Side-chain replacements in a minibinder for a DUF3237 protein

The target is a DUF3237 domain-containing protein from a Planctomycetaceae bacterium.

Target sequence: MTTEFRCTGWWEQTGCGRQPMKSLSLQILQTGILGSGQDMVGTFSLAGKLQPDGTVRILKQYHNRHHVLYVGMYDGEGTMSGLWEIGPDHGRWLIHFETMKGTTTSDIQEIIPA

Starting binder sequence: MSEENRERLKKLPKYLESLNIPSLEDLYKVDLISYNQLKKDGDEDETEFERMKLKYIEDALKEKRAEEKAKKGKGGKKNA

All structures and outcomes here come from computational prediction, and none has been confirmed by experiment.

1. The first round replaces D with K at binder position 31 and scores level with the starting design, which remains the baseline. D31 only grazes target Q13, whereas K31 hydrogen bonds to it and forms a salt bridge with target D89. Meanwhile, binder R8 trades D89 for target E85, and contacts with target P88 are reshuffled, so gains and losses may cancel.

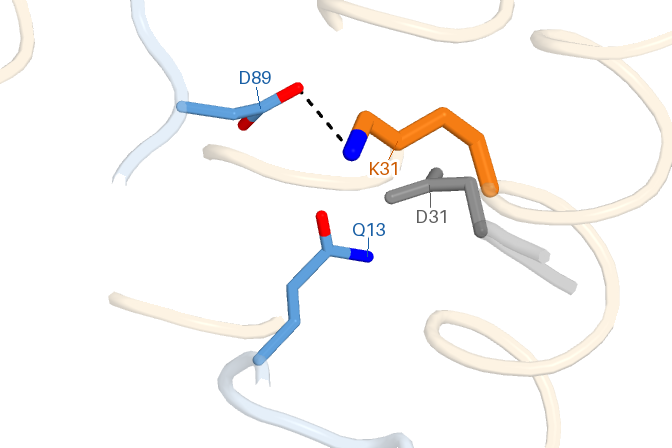
D to K at position 31 beside target Q13 and D89, with the old side chain gray, the new one orange and target residues blue. These views use one predicted model apiece and draw its polar contacts as dashes; a bond that most other predictions lack is treated as absent in the text.

2. R to V at position 8 scores below the baseline. R8, in the binder's first helix, forms a salt bridge with target D89. A short, neutral valine cannot supply that pairing, which may explain the drop, though the variant's placement is uncertain.

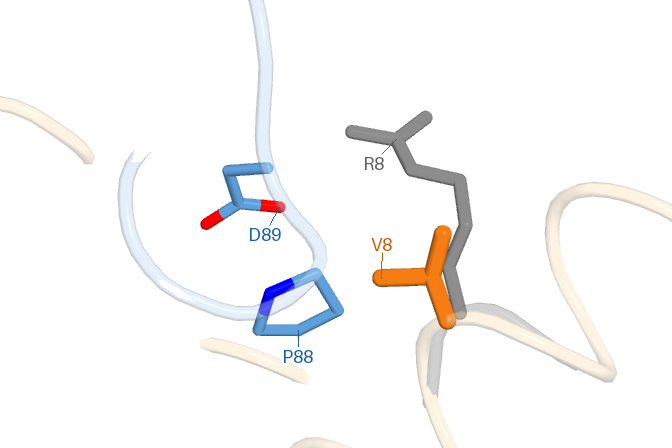
R to V at position 8, overlaid on the earlier pose, with target P88 and D89.

3. D to Y at position 26 is predicted to be damaging. From the second helix, D26 rests against target V41 and forms a salt bridge with target R65. The variant has no reliable pose, but the lost charge and added bulk are both plausible causes.

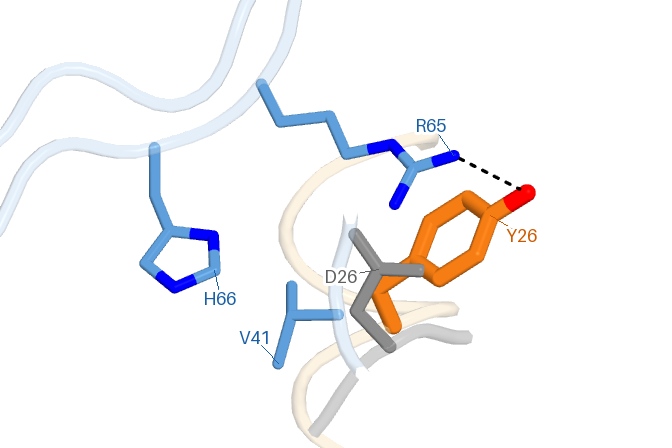
D to Y at position 26, with target V41, R65 and H66.

4. L to F at position 27 comes out ahead in the prediction and becomes the baseline. The leucine, in the second helix, makes no consistent contact, while phenylalanine lies against target H66 and I86. Its flat, nonpolar ring probably suits these ring and hydrocarbon surfaces.

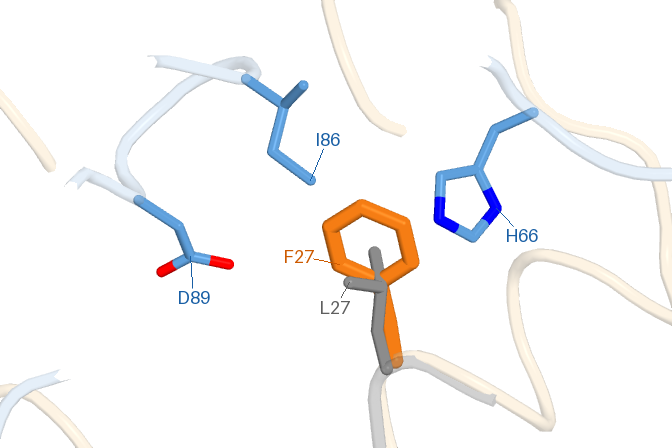
L to F at position 27, with target H66, I86 and D89.

5. With S to D at position 23, the modelled interaction gets much weaker. S23 sits against target H66 and hydrogen bonds to its backbone. The variant cannot be placed with confidence, but aspartate is larger, charged and lacks a hydroxyl donor, so it may fit poorly this close to the backbone.

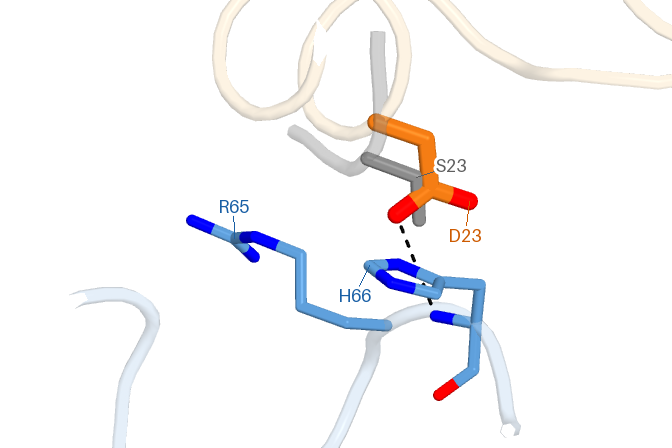
S to D at position 23, with target R65 and H66.

6. E to Y at position 50 scores far above the baseline and is carried forward. The glutamate, in the third helix, has no stable partner on the target. Tyrosine leans on target Q13, and binder D31 gains a hydrogen bond to the same residue. The ring may help hold this loop glutamine in position.

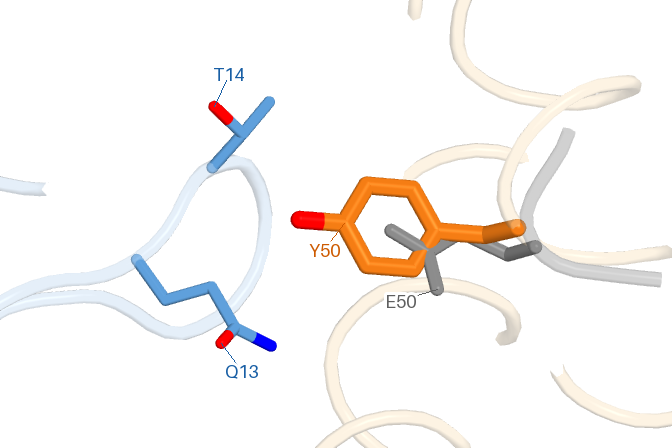
E to Y at position 50, with target Q13 and T14.

7. F to D at position 27 comes out far behind in the prediction. The ring that meets target H66 and I86 is gone, and no dependable pose emerges. A likely reason is the cost of taking a charged group out of water beside a nonpolar isoleucine.

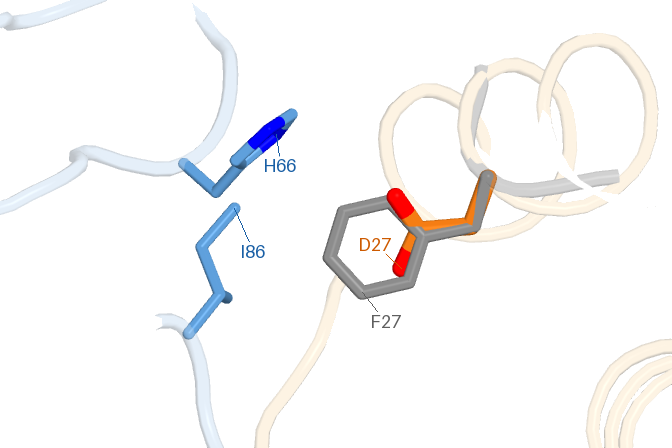
F to D at position 27, with target H66 and I86.

8. K to L at position 53 is predicted to be very damaging. This third-helix lysine forms a salt bridge with target D89, while leucine touches target P88 instead. Binder R8 also loses its bridge to D89, and binder D31 now lies near that carboxylate, suggesting repulsion with little positive charge to offset it.

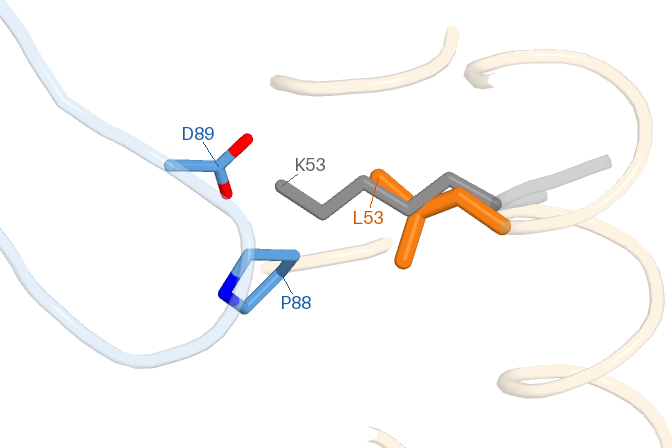
K to L at position 53, with target P88 and D89.

9. Y to F at position 50 is predicted to be tolerated, with no clear gain, so the baseline keeps Y50. Phenylalanine preserves the contact with target Q13 and also reaches target T14. The ring therefore seems to matter more than the hydroxyl.

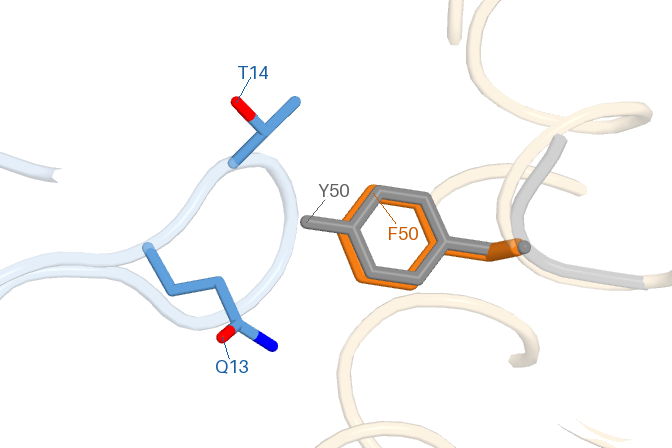
Y to F at position 50, with target Q13 and T14.

10. F to V at position 27 scores about even, and F27 stays. Valine still meets target H66 but no longer I86, and binder N20 loses its hydrogen bond to the backbone of target N64. A ring is apparently not essential here. The contacts do not explain why valine matches phenylalanine when leucine, in an earlier baseline, does not.

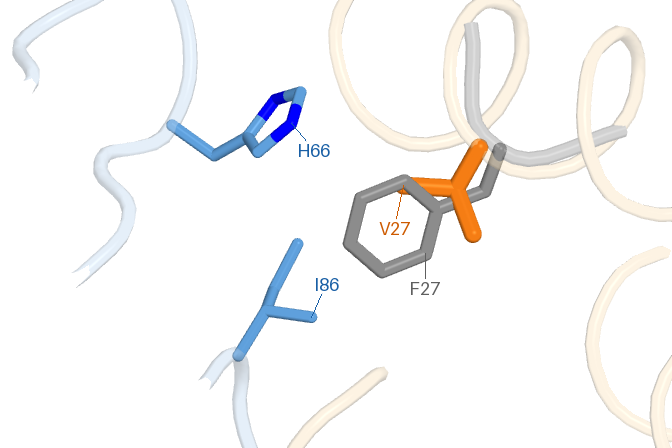
F to V at position 27, with target H66 and I86.

11. L to S at position 38 weakens the modelled interaction. L38, in the second helix, covers target loop residues T14 and G15. Serine only brushes T14, and binder S34 also loses touch with G15, so the small polar side chain probably leaves too much of the loop uncovered.

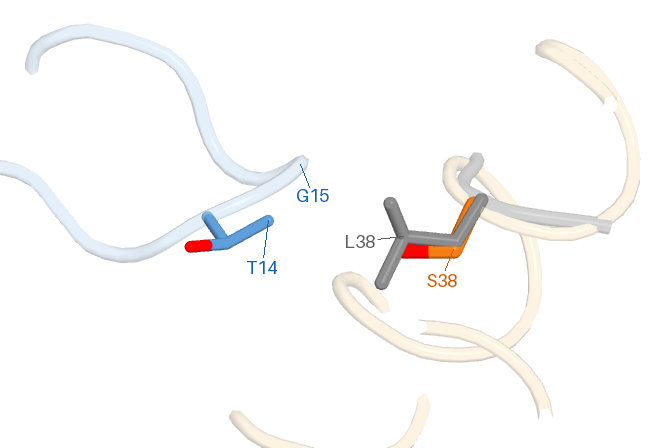
L to S at position 38, with target T14 and G15.

12. Y to F at position 15 is predicted to be advantageous and joins the baseline. Either ring reaches from the first helix to target I86, G87 and P88. The new contacts arise elsewhere: binder R8 settles against P88 and hydrogen bonds to its backbone, and binder S23 adds a hydrogen bond to target H66. Dropping the hydroxyl may allow better seating on this largely nonpolar patch.

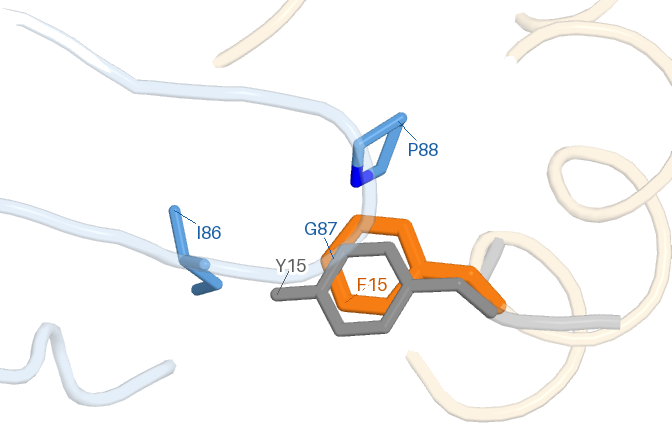
Y to F at position 15, with target I86, G87 and P88.

13. E to L at position 46 leaves the modelled interaction essentially unchanged and is not kept. Both side chains merely skim target T14, so this third-helix position appears peripheral.

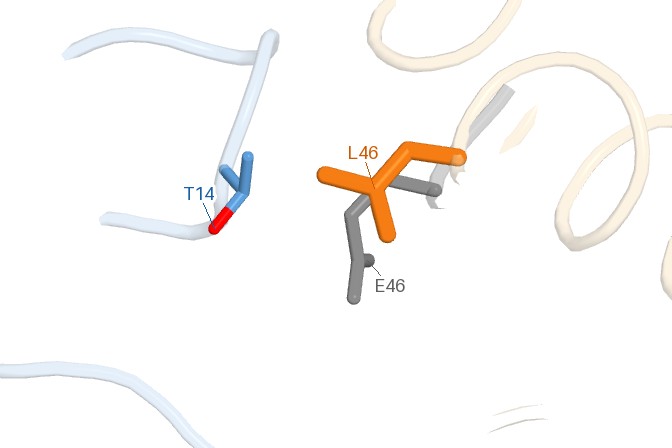
E to L at position 46, with target T14.

14. K to R at position 53 scores on a par with the baseline, which retains lysine. Arginine keeps the salt bridge with target D89, suggesting that either positive side chain serves. Binder Y50 gains contact with target T14, while binder R8 and L12 no longer nestle against target P88.

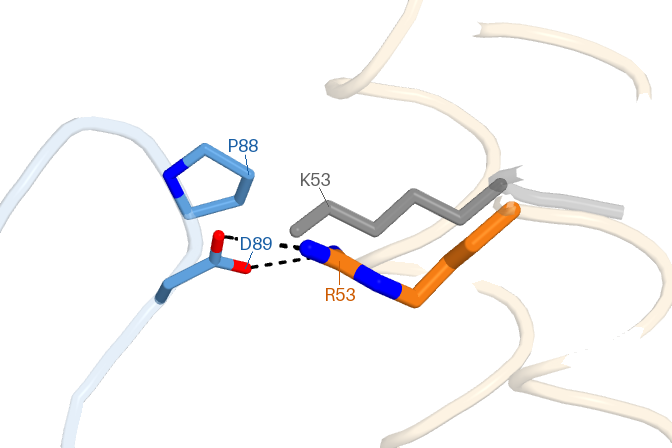
K to R at position 53, with target P88 and D89.

15. K to L at position 53, now on the baseline carrying F15, again comes out far behind in the prediction. The bridge to target D89 disappears, leucine finds no lasting contact, and the binder shifts. Binder R8, S34 and Y50 lose their packing against target P88, G15 and Q13 respectively, so the charge pair may help orient the whole binder.

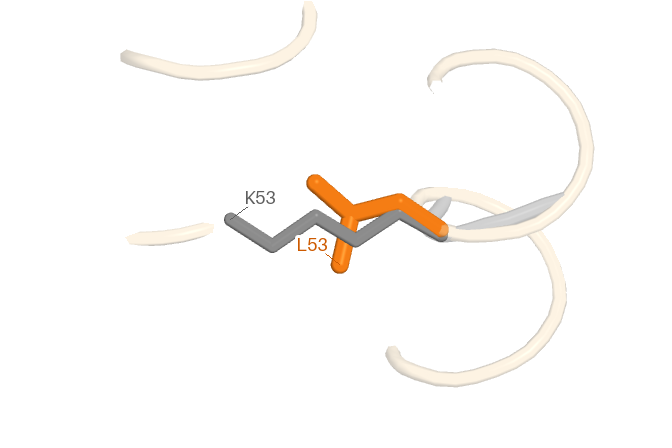
K to L at position 53, with the old binder overlaid on the new pose.

16. D to Q at position 26 scores far below the baseline. Glutamine still touches target V41 and R65 but gives up the R65 salt bridge and the contact with target H66. Binder P22 loses contact with R65, and binder S23 and K29 lose hydrogen bonds to target H66 and the target M40 backbone respectively. Together with the tyrosine replacement, this points to a need for negative charge here.

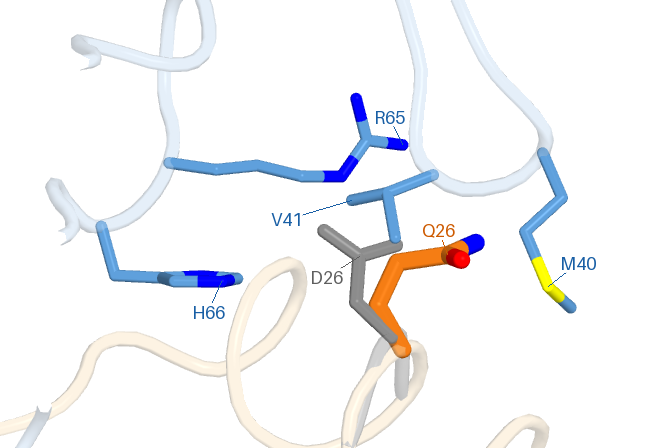
D to Q at position 26, with target M40, V41, R65 and H66.

The best design combines L to F at position 27, E to Y at position 50 and Y to F at position 15. It scores far above the start, and its interface is predicted with confidence.

Final binder sequence: MSEENRERLKKLPKFLESLNIPSLEDFYKVDLISYNQLKKDGDEDETEFYRMKLKYIEDALKEKRAEEKAKKGKGGKKNA

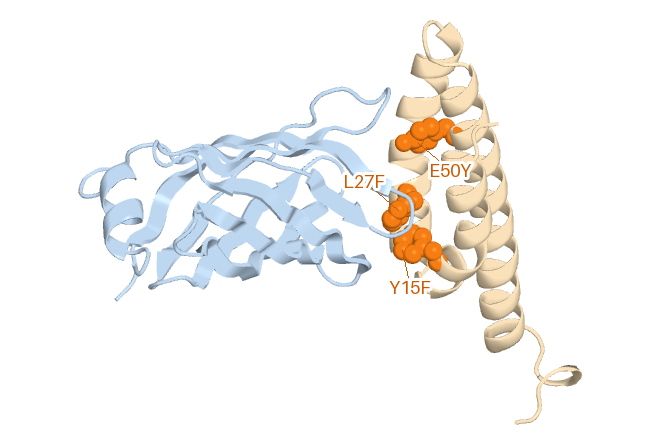
The final complex, with the target pale blue, the binder pale orange and the replaced side chains as orange spheres.

The predictions favor a binder that complements the target's charges, with aspartate at position 26 facing target R65 and lysine or arginine at 53 facing target D89. They also favor a small hydrogen-bonding serine at 23, against target H66.

Around these polar anchors, the preference is for nonpolar or aromatic cover: phenylalanine at 15 over target I86 to P88, phenylalanine or valine at 27 by target H66, leucine at 38 over target T14 and G15, and tyrosine or phenylalanine at 50 against target Q13. Binder V30 and I33 add contact around target W11, C16 and M40, though neither is varied. Arginine is favored over valine at 8, even though its partner in the final model is target P88 rather than D89.

The replacements to avoid, on these predictions, are neutral residues at 26 or 53, aspartate at 23 or 27, and a small polar residue at 38.